A binder for this site on Pseudomonadota gluconokinase had to suit a chemically mixed surface, where nonpolar side chains and exposed backbone lay close to both acidic and basic groups. The structures and outcomes described here were computed by structure prediction, and none was measured in a laboratory.

Target sequence: MSKAIVVMGVSGCGKSSLAAALAETLGWKFVEGDALHPPANIDKMARGQALTDADRAPFLANVGQAIAAAASTGVVASCSALKVAYRNQLRQHCPEIIFILPKVSQEELQRRVQARPNHFMPASLLASQLATLEPFAEHEAAISVDGCLPLSQQVQYLRQQLSL

The starting design, a three-helix minibinder of 69 residues: DEDEEWLINAYEFLDEQLSRPNHSSALLRYIIRIFEIYIRFMRRRGMDPRFIRGAERSRRYFKRALRRQ

A model of the two together, with the target as the first chain:
């Protein structure tokens, strides 16, 4: 039985909240994957330069290693992981990862992002994120959940699907 | 374009930092700098001022956090 879960998705889908809630309910470790950028990536962004896939490789390695280190006792990580290639790199570090995608319509994502007290995400950037999101490959170990349900119901559904 | 790609990268990073309770002083300085560039890029692209004001409020939040260090 896999004890390694990654909650993925675009801004506003609730991936960090769901990952944290699921980890808490299971008594597993929570890893905020997007906090694991190497300092060089943060410095590059602070110079106004976009990250390349070469820059993402060590970031994804950090996330994959953190997951692998905790997988024996259980871990839920949040990580956008929008492309199949990124998900595959994470699986190279921990082959038993199950990905979870909270599904939320573009309209609802926009409403959630705009409702934040300090919202700063233009709709065009959200649309670009959605365009980047690659669907799960046919044999990917993955589960989608209705991201519009209350968080407790999302967790309950996932526990049932994963027999946890 | 390159500005848009940077804005997406920066948004993902900055949004994550807003959900975290604690930051080192070094990280806070990076967050504040990245917000400054984010605001500049949005202004250059003529984006809706509501998003610029939102970014400015977030930057002030992190500036206050740095002063408390």
């Amino acid at each position: 039985m896999s004890k390694a879960i990654v909650v993925m998705g675009v801004s506003g889908c609730g991936k960090s909240s769901l990952a944290a809630a699921l980890a808490e309910t299971l008594g597993w470790k929570f890893v905020e994957g997007d906090a694991l950028h190497p300092p060089a990536n943060i410095d590059k962004m602070a110079r106004g330069q976009a990250l390349t896939d070469a820059d993402r490789a060590p970031f994804l390695a950090n996330v994959g290693q953190a997951i692998a280190a905790a997988a024996s006792t259980g871990v839920v990580a949040s990580c956008s992981a929008l492309k199949v290639a990124y998900r595959n790199q994470l699986r190279q570090h921990c082959p038993e990862i199950i990905f979870i995608l909270p599904k939320v319509s573009q309209e609802e994502l926009q409403r959630r992002v705009q409702a934040r007290p300090n919202h700063f995400m233009p709709a065009s950037l959200l649309a670009s994120q959605l365009a980047t999101l690659e669907p799960f490959a046919e044999h990917e170990a993955a589960i989608s959940v209705d991201g519009c349900l209350p968080l407790s119901q999302q967790v309950q559904y996932l526990r049932q699907q994963l027999s946890l | 374009d390159e500005d848009e790609e940077w804005l997406i990268n920066a948004y993902e990073f900055l949004d994550e930092q807003l959900s975290r309770p604690n930051h080192s002083s070094a990280l806070l300085r990076y967050i504040i700098r990245i917000f400054e560039i984010y605001i500049r890029f949005m202004r250059r692209r003529g984006m809706d001022p509501r998003f610029i004001r939102g970014a400015e409020r977030s930057r002030r939040y992190f500036k206050r956090a740095l002063r408390r260090q």

Each variant was made from the best design so far, the current lead, and compared with it. Target residues are marked as such; all others belong to the binder.

Variant 1 was L14→E/E16→D/F41→M/R50→T. L14 had packed on target F120 and E16 against the like-charged target E32, while F41 and R50 grazed the target. With these mutations, predicted affinity dropped steeply. No reliable binding mode emerged, possibly because a carboxylate suited the phenyl ring of target F120 poorly.

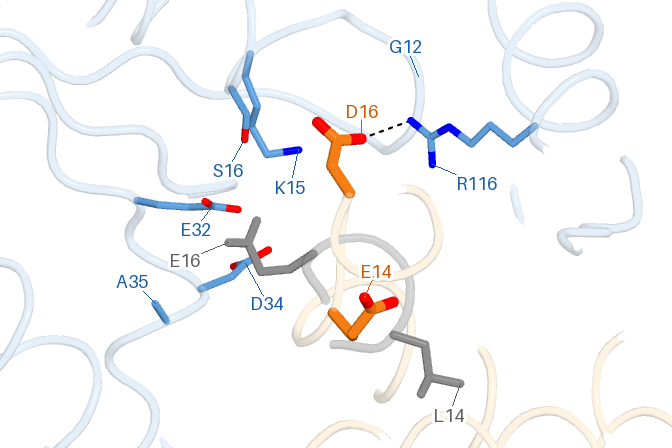
E16→D and L14→E near target E32, D34 and R116, with old side chains gray, new ones orange and target residues blue. Only one of the repeated predictions is pictured each time, with dashes for its possible hydrogen bonds; only those that persist from model to model count as bonds in the text.

Variant 2, L7→M/A10→D/R33→S/M47→F, replaced residues that had rested on target L125, M45 (lightly), A46 and P122, respectively. These mutations probably impaired binding severely, according to the prediction. The complex could not be placed with confidence. An aspartate beside target M45 may have been costly to desolvate, although no mutation was isolated.

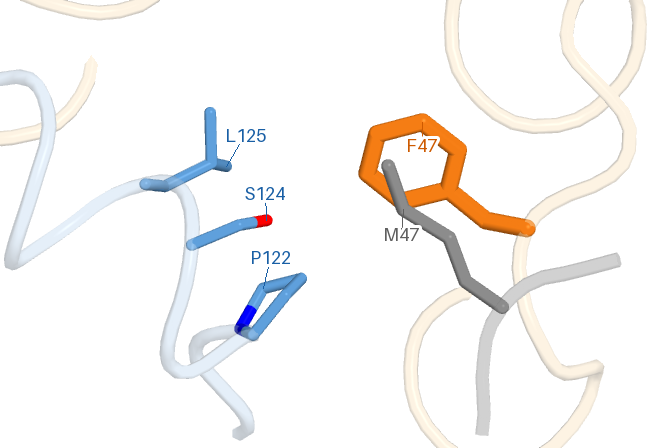
M47→F beside target P122, S124 and L125.

In variant 3, L14→Q/S19→R/I37→D, L14 had met target F120, I37 had covered target A46 and G48, and S19 had lacked a steady partner. When these mutations were introduced, modelled binding weakened greatly. The binding mode was again unresolved, plausibly because two nonpolar contacts had become polar.

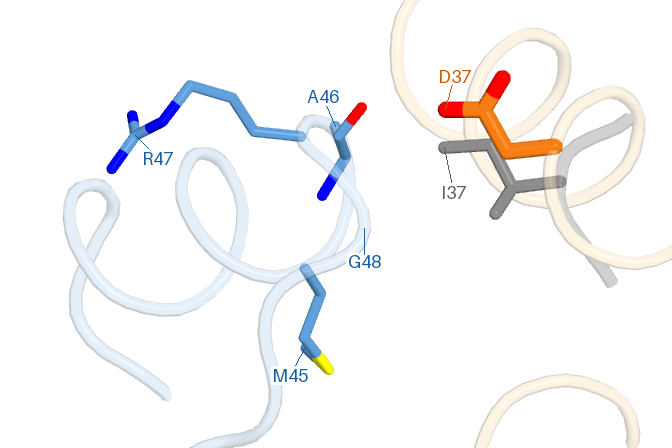
I37→D, laid onto the earlier design's pose, near target M45, A46, R47 and G48.

Variant 4 was W6→F/E16→N/F51→Y. W6 had hydrogen-bonded to the backbone of target M45 and lain along target G48 to A50. E16 had faced target E32, and F51 had covered target H119 to P122. Next to the current lead, this variant was predicted to bind better, and it became the lead. F6 and Y51 kept the packing, though F6 lacked the hydrogen bond. N16 hydrogen-bonded to target E32 and touched target A35, so relief of charge repulsion was a plausible contributor.

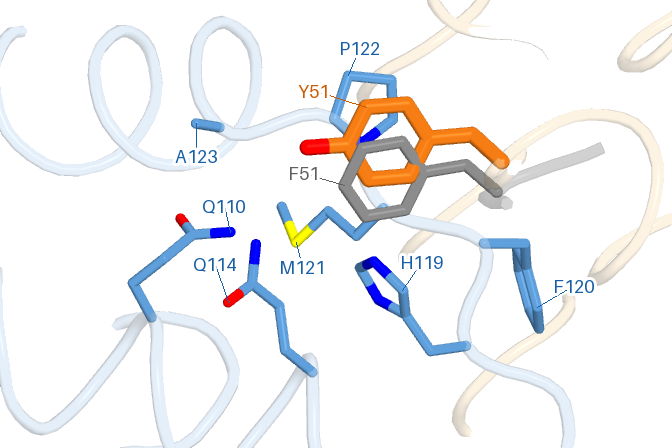
F51→Y beside target Q114 and H119 to P122.

Variant 5, E4→L/Y11→S/I34→R/Y38→W, altered residues that had hydrogen-bonded to target S128 (E4), R116 (Y11) and the F120 backbone (Y38). Both tyrosines had also packed on target F120, and I34 on target M45 and A46. For this variant, computed affinity fell sharply. No dependable complex was obtained, consistent with losing packing and hydrogen bonds together.

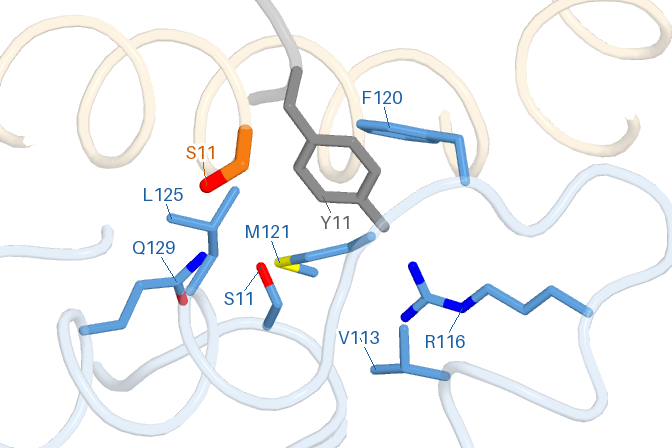
Y11→S near target S11, R116, F120 and M121.

In variant 6, S19→R/Y30→S/M47→E, S19 had made no stable contact, Y30 had packed on target I42, D43 and A46 with a hydrogen bond to D43, and M47 had touched target P122. The mutant's predicted binding was preserved, and the lead was kept. R19 approached the like-charged target R116, S30 only brushed target I42, and E47 still reached target P122. The Y30 contacts therefore appeared dispensable.

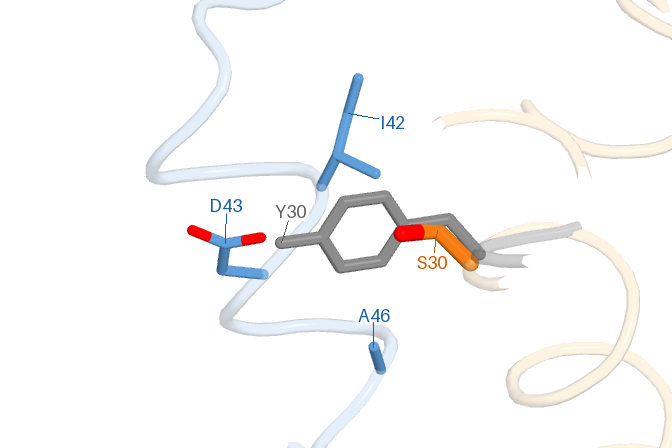
Y30→S beside target I42, D43 and A46.

Variant 7 was E4→F/L7→Y/Y11→M/E12→H. E4, Y11 and E12 had hydrogen-bonded to target S128, R116 and Q129, respectively, and L7 had leaned on target L125. Where these mutations were made, modelled affinity declined steeply. F4, Y7 and M11 all converged on target L125, while H12 kept its hydrogen bond. The bonds from positions 4 and 11 disappeared, as did a salt bridge from E5 to target R56. Crowding around target L125 may have shifted the first helix.

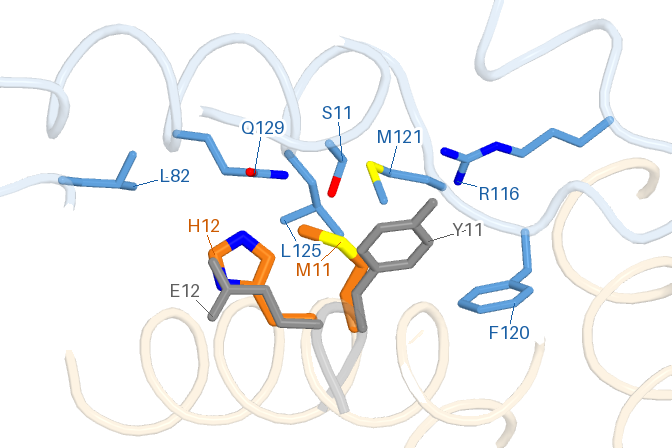
Y11→M and E12→H near target R116, M121, L125 and Q129.

Variant 8, E5→A/Y11→F/Y38→L, removed the carboxylate paired with target R56 and the hydroxyls bonded to target R116 and the F120 backbone. These mutations were predicted to impair binding greatly. A5 barely reached target A50, while F11 and L38 still packed on target F120. Nonpolar contact alone apparently could not replace the polar interactions lost together.

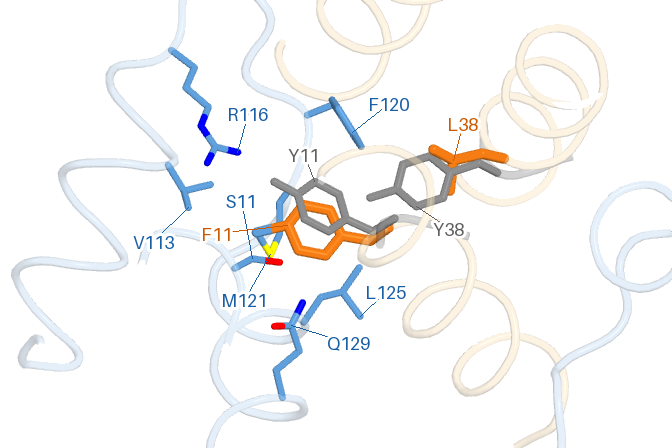
Y11→F and Y38→L near target R116, F120, M121 and L125.

In variant 9, Y11→H/N16→A/R57→N, the original residues had hydrogen-bonded to target R116, E32 and N118, respectively. With these introduced, binding was expected to stay about the same, and the lead was unchanged. H11 kept the packing on target F120 and M121 and bonded to target S11, and N57 retained the bond to target N118. A16 packed on target E32, D34 and A35, suggesting that position 16 needed no hydrogen bond.

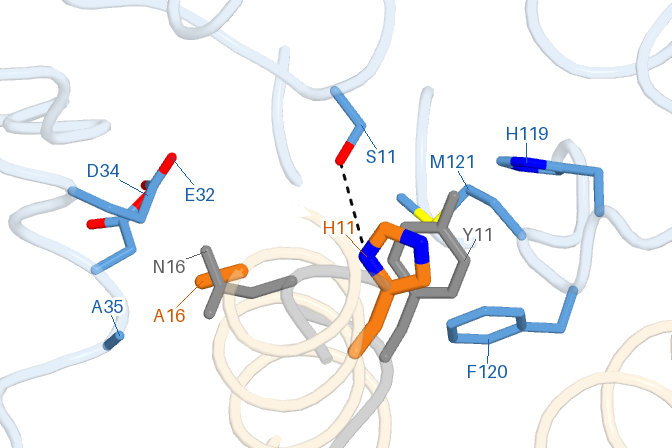
Y11→H and N16→A near target S11, E32, D34, A35 and F120.

Variant 10 was E4→F/L14→K/Y51→L. E4 had bonded to target S128, L14 had packed on target F120, and Y51 had spanned target H119 to P122. Against the current lead, it bound far worse in the prediction. No credible binding mode remained, as with each earlier polar replacement of L14, although other mutations always accompanied them.

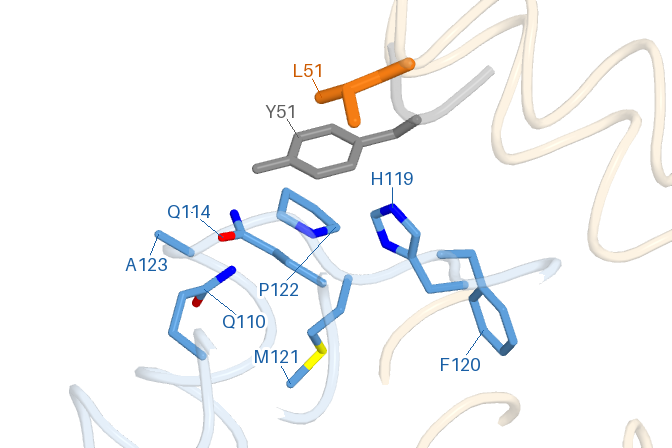
Y51→L beside target Q114 and H119 to P122.

Variant 11, Y30→K/I34→F/Y51→E, changed residues lying on target I42, D43 and A46 (Y30), M45 and A46 (I34), and H119 to P122 (Y51). Its computed affinity fell far below the lead's. K30 formed a salt bridge with target D43 and F34 kept its partners, but E51 lost target F120 and M121. N9 also lost its bond to the target L51 backbone. Charge at position 51 and extra bulk at 34 were both plausible causes.

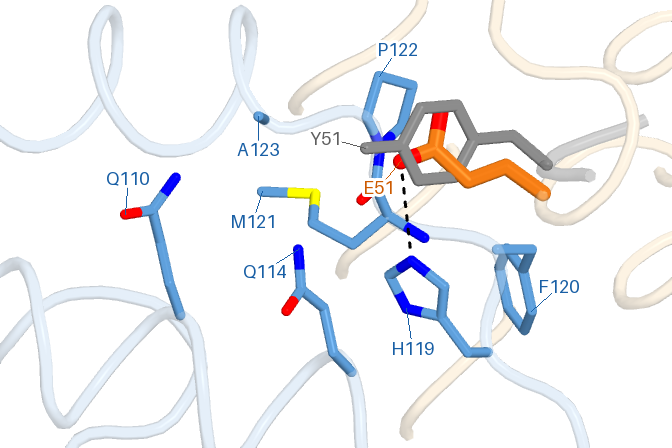
Y51→E beside target H119, F120, M121 and P122.

In variant 12, Y11→S/F13→L/R33→F/I37→Q, Y11 had contacted target R116, F120 and M121, F13 target I42 and M45, R33 target A46, and I37 target A46 and G48. The mutant's predicted binding was greatly diminished. Its placement was uncertain, perhaps because smaller or more polar side chains undermined both nonpolar patches at once.

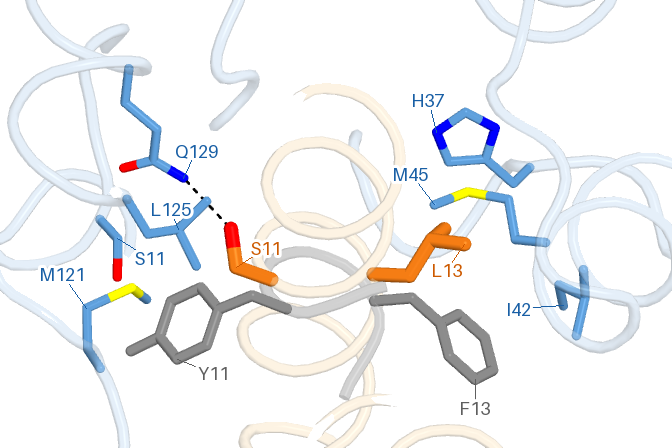
Y11→S and F13→L near target I42, M45, M121 and L125.

Variant 13 was E2→Q/E4→D/L27→N/I37→V. E2 and L27 had skimmed target A50 and I42, E4 had bonded to target S128, and I37 had covered target A46 and G48. With these mutations, modelled affinity declined. D4 kept the hydrogen bond, but N27 had no steady contact and V37 no longer packed on target A46. Reduced nonpolar coverage may have outweighed the contacts gained elsewhere.

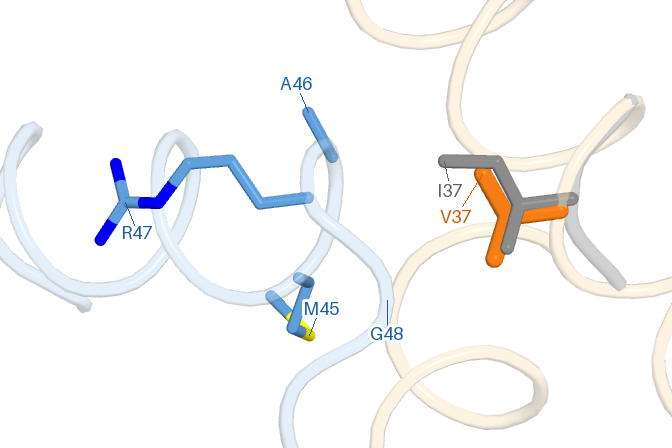
I37→V beside target A46, R47 and G48.

Variant 14, E2→D/R33→N/F35→M, replaced a marginal contact with target A50 and packing on target A46 and F120, respectively. These mutations probably impaired binding, as modelled. N33 hydrogen-bonded to the target A46 backbone instead of packing there, and M35 still met target F120. The contacts explained little, though losing an aromatic partner for target F120 may have mattered.

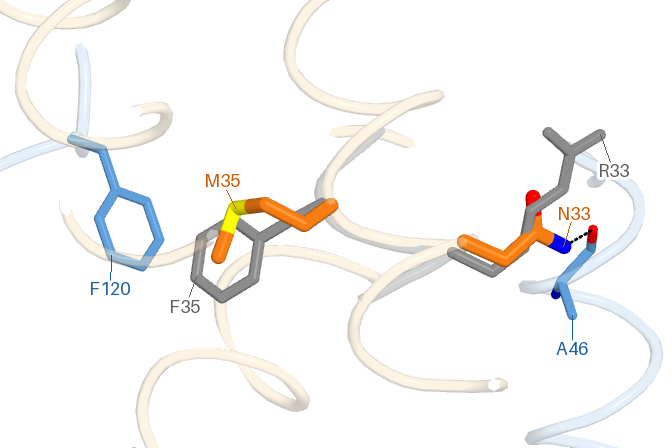
R33→N and F35→M with target A46 and F120.

In variant 15, I8→L/N9→D/S19→R/Y30→S, I8 had packed on target L125 and N9 had bonded to the target L51 backbone. S19 had lacked a partner, and Y30 had lain over target I42, D43 and A46. When these mutations were introduced, predicted binding improved, and the variant became the lead. L8 extended its packing to target S128. D9 kept the backbone bond and took over from E5 the salt bridge with target R56. Because S19→R/Y30→S had been part of the neutral variant 6, positions 8 and 9 were the likelier source of the gain.

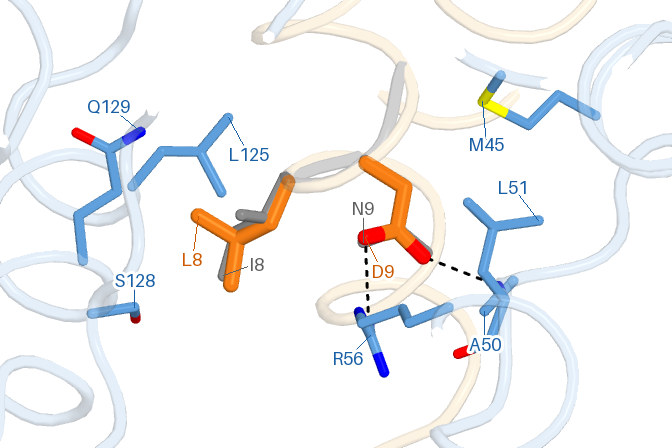
N9→D and I8→L near target L51, R56, L125 and S128.

Variant 16 was Y11→M/E12→N/N16→H/Y51→M. In the current lead, Y11, N16 and Y51 hydrogen-bonded to target R116, E32 and Q114, respectively, while E12 grazed target S80. Next to that lead, the variant was predicted to bind about equally well and was not adopted. Those bonds were lost, and N12 made only glancing contacts. However, M11 packed on target M121, L125 and Q129, H16 on target E32, D34 and A35, and M51 on target H119 to P122. Packing may have compensated, and Y11→M alone seemed unlikely to explain variant 7.

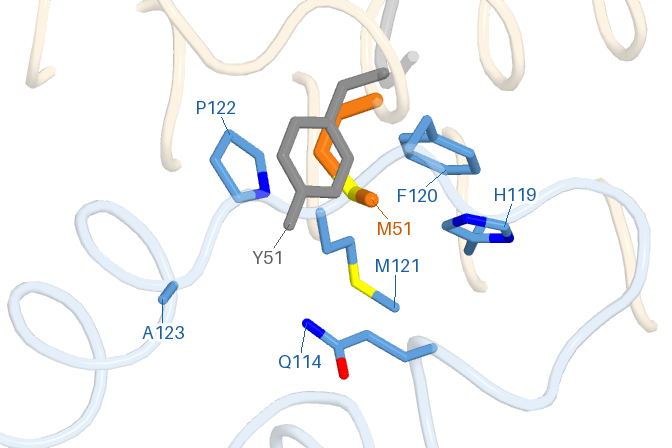
Y51→M beside target Q114 and H119 to P122.

The best design overall was variant 15, carrying W6→F/I8→L/N9→D/E16→N/S19→R/Y30→S/F51→Y. It was predicted to bind far better than the starting design, with a confidently modelled interface.

Final sequence: DEDEEFLLDAYEFLDNQLRRPNHSSALLRSIIRIFEIYIRFMRRRGMDPRYIRGAERSRRYFKRALRRQ

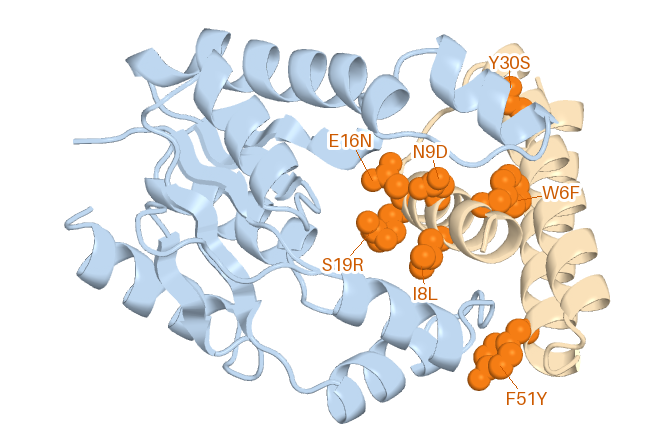
The final complex, with the target pale blue, the binder pale orange and side chains that differ from the start as orange spheres.

Although mutations were never tested singly, the predictions favored covering two nonpolar patches. Around target F120 to L125, they favored leucine at 7, 8 and 14, phenylalanine at 35, a backbone-bonding tyrosine at 38, and tyrosine or methionine at 51. Position 11 tolerated tyrosine, histidine or methionine. Around target I42 to A50, they favored phenylalanine at 6 and 13 and isoleucine at 34 and 37.

Among the polar contacts, the favored arrangement was aspartate at 9 for target L51 and R56, and an uncharged residue at 16 beside target E32. The acids at 4 and 15, facing target S128 and R116, stayed in every lead, while positions 19, 30, 47 and 57 accepted change. The predictions argued against polar or charged residues at 14 and 37, serine at 11, glutamate at 51, and replacing I34 or Y38.